The target is a bacterial thioesterase domain-containing protein. Its site is a surface of beta strands, with neighboring loops and a little of a helix, and the binder is a nanobody.

Target sequence: MPCIKPPLSPFGAFVGVTIDDYAEGKATCSIVLKDCHLNNGGRVHGGVLSSLADTAAGAAVRSVRPEHTFAATTDLSISFLRPPTGDKLTAVAEVFHAGKQLYRVEINIFSKNKLVAKSEATFMIVEAMIPPR

Starting nanobody: EVQLVESGGGVVQPGGSLRLSCAASGFTFRIYTMYWYRQAAGIERELIASIIGNGDGSYVDSVKGRFTISRDNSENTMYLQMNSLRAEDTGLYYCATFALRGHRAQMVWGQGTLVTVSS

Predicted complex (target, then binder):
């Protein structure tokens, strides 16, 4: 009896991302901040914010992508707007375009109800059943 | 089908209070960011507040401290508590959300509820 796992990757689990909910082209993800998430200046590393954004976007796409496909990130941009001051980050991802091959996602990241980063991502939809030969 | 129905509008005097409600159906309410917009006569609709699924709200400057957005995910309902109302708050108040319809996300609107602030 295998436990059905959420769509969280091994890297997402290593970073500490939780996929809190996803459906209908939307996702909410979070991360509880720890010392390993800090840069040398004691602030949250930009890579943590980028990883959270990509994970949330992937979950949002997964909720609406065709069943026998997968999605690969082709572009991720992120603006760091203010330093996080809380002990938790929350990312809200929303698919705003779901084309034949390209999905576009907006991601907002919050700490203590303040927008700390804004991101946009593009995913390519790829057939999951392509034979290796 | 996404459906949004506002209620609670009415006539109040300046300084008064009203509570608006938005009943939602046809989607998984708890994951959607919800919005309140208002429209005064002769002016475009303007965003005044938003709330993400976990209940955290954001406001434009003109309503901060006077309006409070909230949601009850178990009742699929969003609220707007409006205090210290002013004449410039008069208008039609809409709830809205952003939903995929086919290949593109679109704003879905309620019918609006009228708020009139007058002496």
């Amino acid at each position: 009896m295998p436990c059905i796992k959420p769509p969280l990757s091994p890297f997402g689990a290593f970073v500490g991302v939780t996929i809190d909910d996803y459906a209908e082209g939307k996702a909410t993800c979070s991360i509880v901040l720890k010392d390993c998430h800090l840069n040398n200046g004691g602030r949250v590393h930009g890579g943590v914010l980028s990883s959270l954004a990509d994970t949330a976007a992937g979950a949002a796409v997964r909720s609406v992508r065709p069943e026998h496909t997968f999605a690969a990130t082709t572009d991720l941009s992120i603006s760091f707007l203010r330093p996080p001051t809380g002990d938790k980050l929350t990312a809200v991802a929303e698919v705003f375009h779901a084309g034949k091959q390209l999905y576009r996602v907006e991601i907002n990241i919050f700490s203590k109800n303040k927008l700390v980063a804004k991101s946009e991502a593009t995913f390519m939809i790829v057939e999951a059943m392509i034979p290796p030969r | 089908e996404v459906q949004l129905v506002e209620s609670g509008g009415g006539v109040v005097q300046p300084g008064g209070s009203l509570r608006l409600s938005c009943a939602a159906s046809g989607f998984t309410f708890r994951i959607y960011t919800m919005y309140w917009y208002r429209q005064a006569a002769g002016i475009e609709r303007e965003l005044i507040a938003s709330i993400i699924g976990n209940g955290d709200g954001s406001y434009v400057d003109s309503v901060k401290g006077r309006f409070t957005i909230s949601r009850d995910n178990s009742e699929n309902t969003m609220y707007l508590q409006m205090n210290s109302l002013r004449a410039e708050d008069t208008g039609l108040y809409y709830c809205a959300t952003f939903a995929l319809r086919g290949h593109r996300a679109q704003m879905v609107w309620g019918q609006g509820t009228l708020v009139t602030v007058s002496s």

Every structure and outcome here reflects how a computer model sees the interface, and none is measured in a laboratory. Numbering runs sequentially along each chain, not by an antibody scheme. Each design makes one replacement in the incumbent, the best nanobody so far, and is compared with it.

What does Phe27Trp do in CDR1?

Result: Predicted binding is greatly reduced. Phe27 only grazes target Glu24, and with tryptophan the nanobody cannot be placed reliably. The larger ring may disturb the loop, but the contacts offer no explanation.

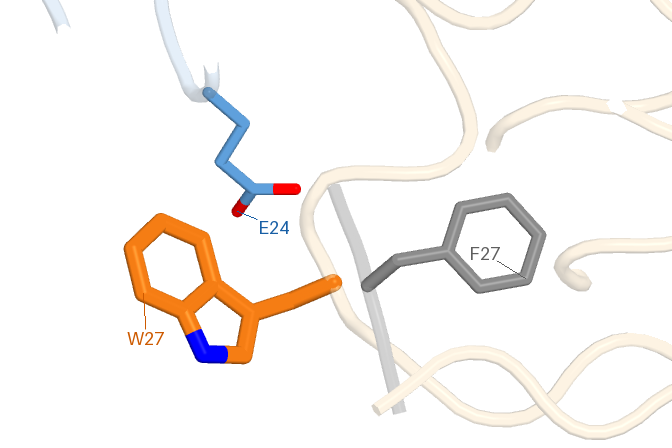
Phe27Trp laid onto the earlier design's pose, with the old side chain gray, the new one orange and target Glu24 blue. These views use one predicted model apiece and draw its polar contacts as dashes; the text follows the consensus of the predictions, so the two can differ.

How does Phe27Arg fare at the same position?

Result: Predicted binding is essentially unchanged, and the incumbent stays. Arg27 makes no lasting target contact, while binder Arg30 settles against target Asp21. An aromatic ring appears unnecessary here.

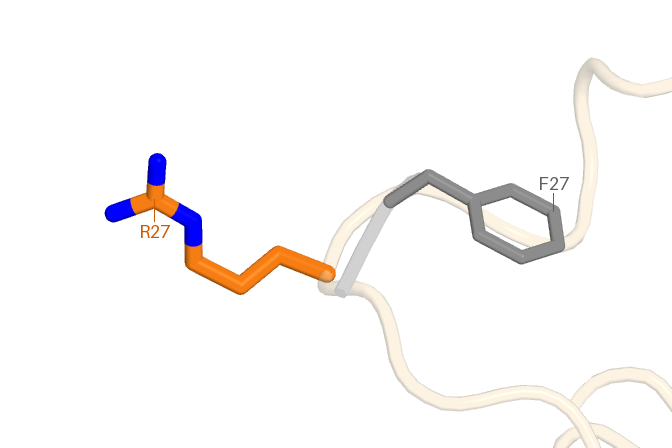
Phe27Arg, with the old binder laid onto the new pose and no target residue near enough to draw.

What follows from Ser58Phe in CDR2?

Result: The calculation strongly favors this design, which becomes the incumbent. Ser58 has no stable partner, whereas phenylalanine lies against target Phe110 and Asn113. Binder Gly57 also gains a backbone hydrogen bond to that asparagine. The ring probably covers surface that serine cannot reach.

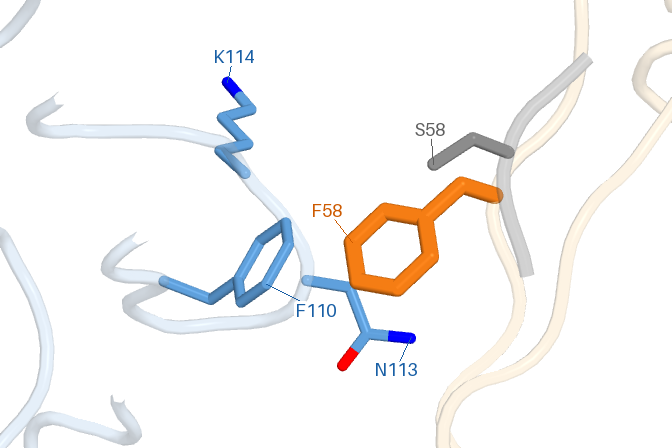
Ser58Phe with target Phe110, Asn113 and Lys114.

How does Thr33Trp affect CDR1?

Result: This is a much poorer predicted binder. Threonine lightly brushes target Val92 and Glu94, while tryptophan reaches target Asn108 and Phe110. CDR1 gains other contacts, but binder Phe98 and Leu100 lose their packing against target Phe96 and Ala98, respectively. Accommodating the bulk may pull CDR3 out of position.

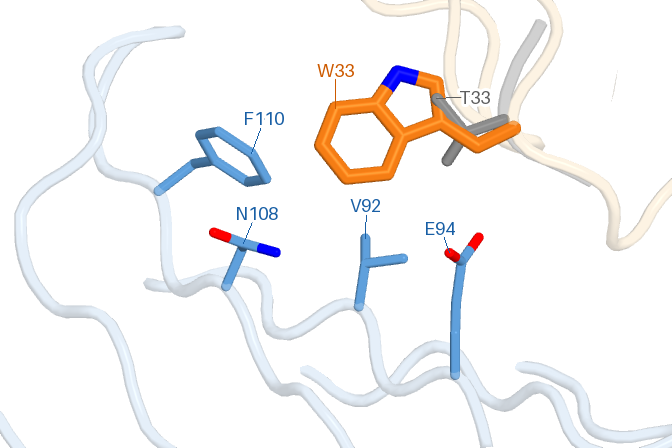
Thr33Trp with target Val92, Glu94, Asn108 and Phe110.

What happens with Ile31Phe, also in CDR1?

Result: It is heavily disfavored by the calculation. Ile31 nestles among target Asp21, Lys26 and Ala27, and the variant yields no dependable model of the complex. Both side chains are hydrophobic, so shape probably matters here.

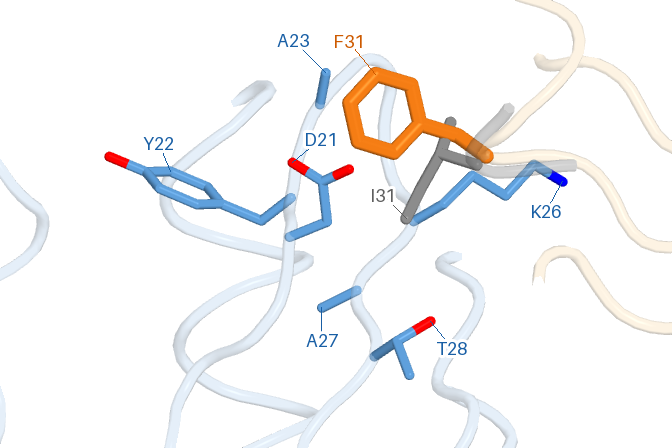
Ile31Phe with target Asp21, Tyr22, Ala23, Lys26, Ala27 and Thr28.

What is the effect of Phe98Lys in CDR3?

Result: Predicted binding is improved, and the new incumbent carries Ser58Phe + Phe98Lys. The backbone hydrogen bond to target Lys26 survives, while the ring's contact with target Phe96 disappears. These contacts do not explain the gain, though a positive charge may suit nearby target Glu94 and Glu106.

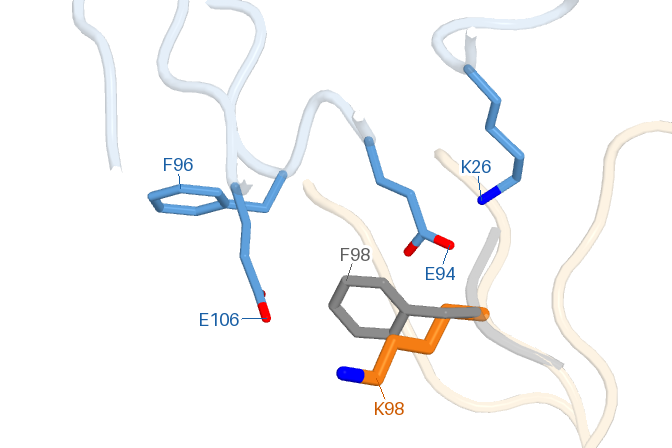
Phe98Lys with target Lys26, Glu94, Phe96 and Glu106.

Further along CDR3, what does Leu100Tyr do?

Result: Predicted binding falls sharply. Leucine touches target Val64, Val95 and Ala98. Tyrosine keeps the latter two and hydrogen bonds to the alanine's backbone, but loses Val64, and binder Thr33 loses the hydrogen bond it makes to target Glu94 in the incumbent. A branched aliphatic side chain seems to fit this nonpolar patch better.

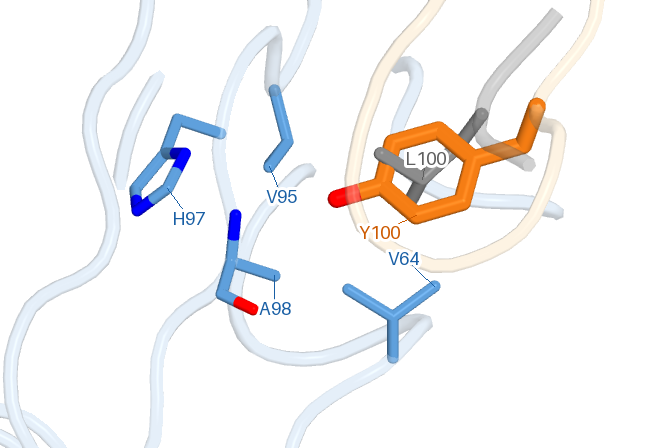
Leu100Tyr with target Val64, Val95, His97 and Ala98.

How does Tyr32Arg fare in CDR1?

Result: The calculation strongly disfavors it. Tyrosine rests against target Glu24 and Lys26 and hydrogen bonds to the glutamate. Arginine forms a salt bridge with that glutamate but brings its positive charge near the lysine, which may offset the attraction. Binder Leu100 also loses touch with target Ala98, although binder His103 gains packing there.

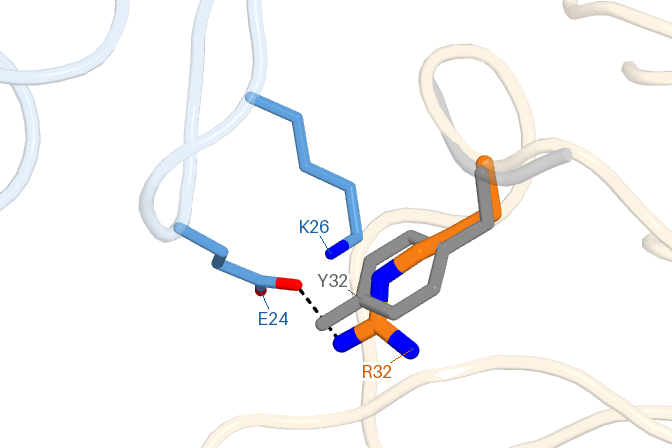
Tyr32Arg with target Glu24 and Lys26.

What comes of Thr33Val?

Result: Predicted binding stays about level, so the incumbent is kept. Valine resembles threonine in size but lacks its hydroxyl, giving up the hydrogen bond to target Glu94 and only skimming that residue and target Val92. Taken with the tryptophan design, this suggests that compactness matters more than the bond.

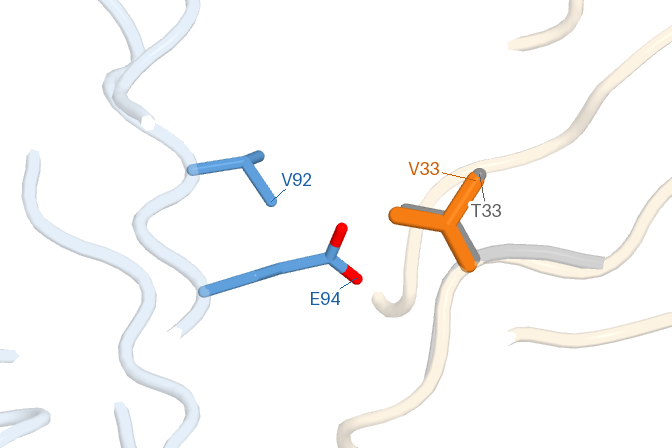
Thr33Val with target Val92 and Glu94.

What does Thr28His bring to CDR1?

Result: The calculation has no clear preference, and Thr28 stays. Histidine keeps the backbone hydrogen bond to target Glu24 but trades the side-chain bond for one to target Asp21, also touching target Ala23. Binder Ile31 loses contact with target Tyr22, and binder Thr33 its bond to target Glu94. Gains and losses plausibly cancel.

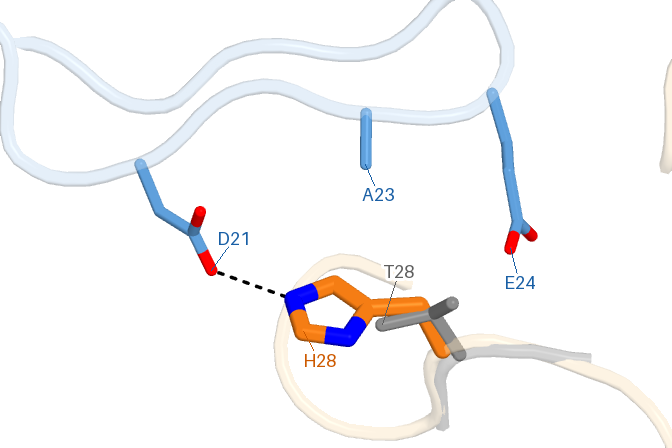
Thr28His with target Asp21, Ala23 and Glu24.

How does Leu100Phe compare with the incumbent?

Result: It is a poorer predicted binder. Like tyrosine, phenylalanine keeps target Val95 and Ala98 but misses Val64. Tyrosine's hydroxyl is therefore unlikely to be the whole problem, and the flat ring itself seems a poorer match than leucine.

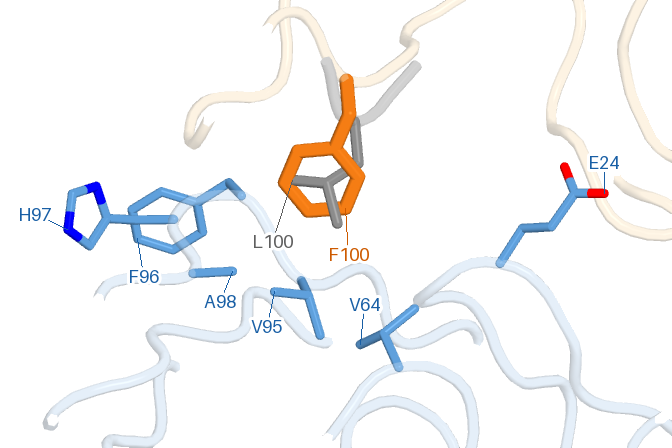
Leu100Phe with target residues including Val64, Val95, Phe96 and Ala98.

What happens in CDR2 with Phe58Asp?

Result: Predicted binding is reduced. Aspartate gives up the ring's contacts with target Phe110 and Asn113, and binder Gly57 loses its backbone hydrogen bond. As with serine, a short polar side chain apparently leaves this surface unused.

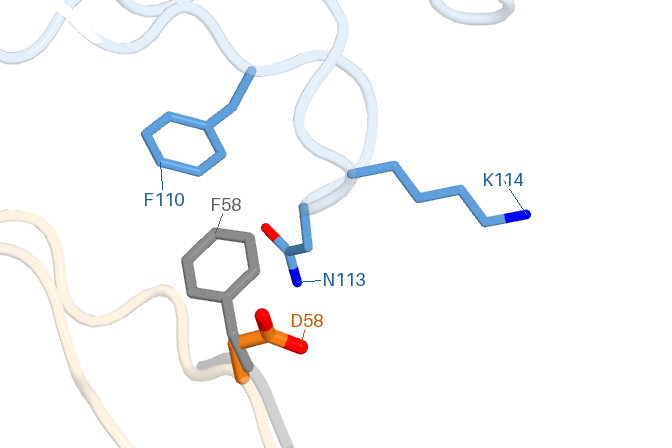
Phe58Asp with target Phe110, Asn113 and Lys114.

What about Asn54Phe in the same loop?

Result: The calculation disfavors this design. Asn54 has only a glancing contact with target Thr90. Phenylalanine leans against target Asp20 and Thr28, while binder Thr33 loses its bond to target Glu94. Covering polar groups with a nonpolar ring may cost more than the added packing returns.

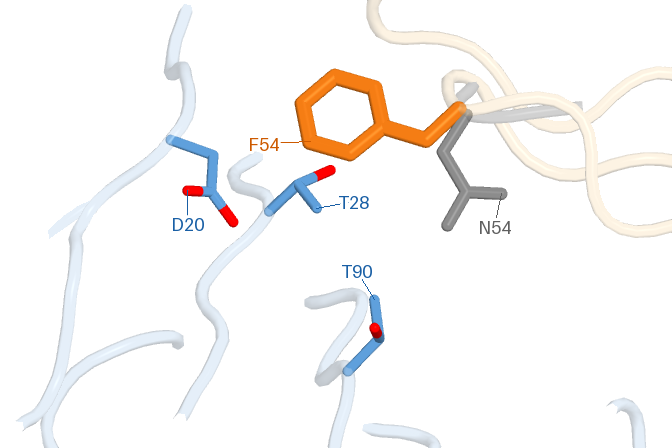
Asn54Phe with target Asp20, Thr28 and Thr90.

Back in CDR1, what does Tyr32Glu do?

Result: It gives a far poorer predicted binder. Glutamate forms a salt bridge with target Lys26 but sits near the negative charge of target Glu24, to which tyrosine hydrogen bonds. Binder Thr33 loses its hydrogen bond too, though CDR3 gains some packing. Mirroring arginine, this charge seems to attract one neighbor and repel the other.

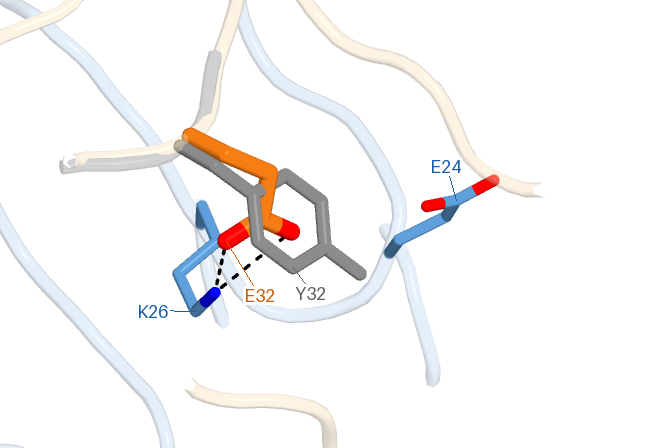
Tyr32Glu with target Glu24 and Lys26.

How does the charge reversal Asp56Arg fare in CDR2?

Result: Predicted binding declines. Arginine keeps aspartate's contact with target Asn113 and also meets target Lys112, hydrogen bonding to its backbone. However, binder Gly57 loses its bond to the asparagine, and binder Ile31 parts from target Tyr22. These losses may outweigh the new contacts.

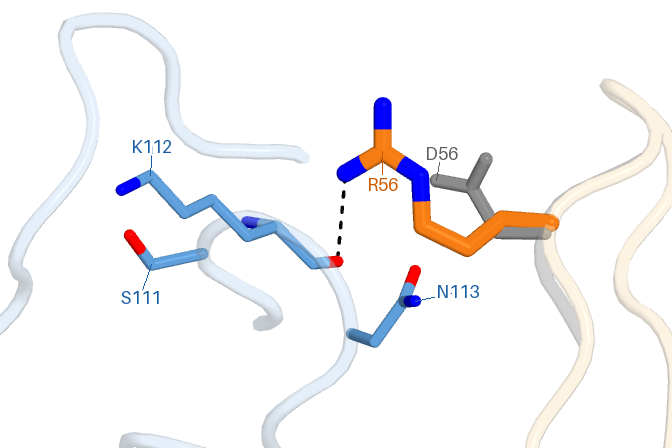
Asp56Arg with target Ser111, Lys112 and Asn113.

What follows from His103Met in CDR3?

Result: This is a comparable predicted binder, and the incumbent remains. The backbone-to-backbone hydrogen bond with target Ala98 persists. Methionine replaces histidine's side-chain bond with packing against that alanine, which binder Leu100 stops touching. The backbone pairing may be the main contribution here.

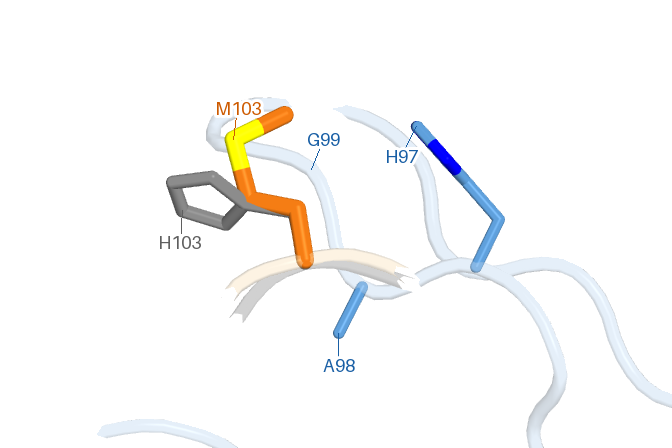
His103Met with target His97, Ala98 and Gly99.

What is the effect of Ile31Lys in CDR1?

Result: Predicted binding is severely reduced. In the incumbent, isoleucine fits against target Asp21, Tyr22, Lys26 and Ala27, but with lysine no trustworthy arrangement emerges. Since phenylalanine fares similarly, the position probably needs a compact hydrophobic side chain.

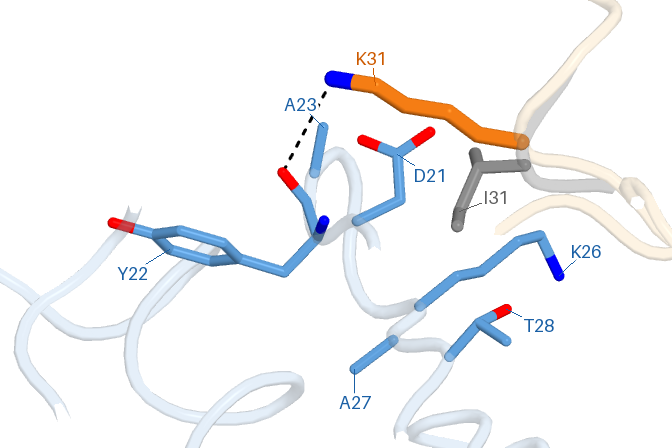
Ile31Lys with target Asp21, Tyr22, Ala23, Lys26, Ala27 and Thr28.

Next door, how does Tyr32Asp fare?

Result: The calculation disfavors it, though less than arginine or glutamate here. Aspartate touches target Lys26 and forms a salt bridge with it, but tyrosine's contacts with target Glu24 vanish, as does the hydrogen bond from binder Thr33. Some packing is gained elsewhere. The shorter side chain may escape close repulsion, yet it does not replace what tyrosine offers.

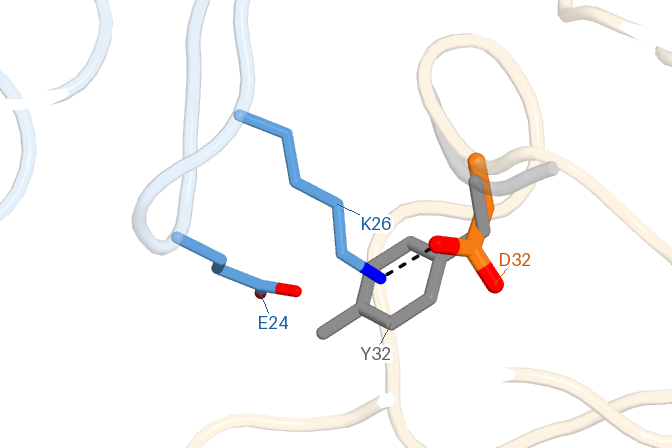
Tyr32Asp with target Glu24 and Lys26.

The best design overall is Ser58Phe + Phe98Lys, a far better predicted binder than the starting nanobody, with a confidently modelled interface.

Final nanobody: EVQLVESGGGVVQPGGSLRLSCAASGFTFRIYTMYWYRQAAGIERELIASIIGNGDGFYVDSVKGRFTISRDNSENTMYLQMNSLRAEDTGLYYCATKALRGHRAQMVWGQGTLVTVSS

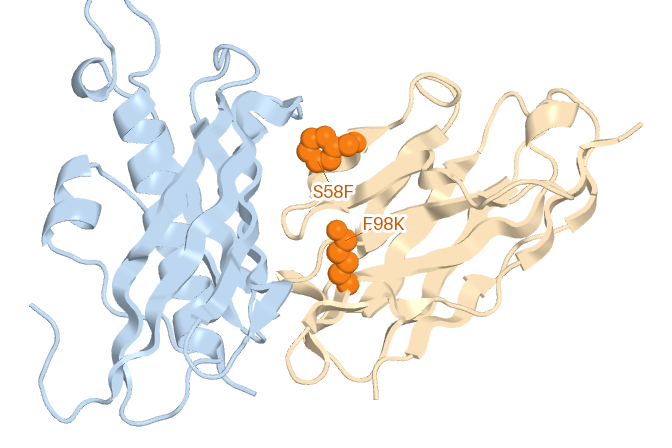
The whole final complex, with the target pale blue, the binder pale orange and the side chains that differ from the start as orange spheres.

Against this target, the predictions favor an interface shared among all three CDRs. In CDR1 they favor compact, hydrophobic Ile31, and Tyr32, whose neutral ring and hydroxyl span the opposite charges of target Glu24 and Lys26. Binder position 33 suits a small residue such as threonine or valine, and position 28 accepts threonine or histidine. In CDR2 they favor Phe58 against target Phe110 and Asn113, with the accompanying backbone bond from binder Gly57. In CDR3 they favor lysine over phenylalanine at 98, leucine at 100 to reach target Val64, and either histidine or methionine at 103, pairing through the backbone with target Ala98. Binder Arg30, Ile52 and Ala105 also contact the target, but their preferences are untested.

The changes the predictions disfavor in the binder are tryptophan at 27 or 33, phenylalanine or lysine at 31, either charge at 32, phenylalanine at 54, arginine at 56, short polar residues at 58 and aromatic rings at 100.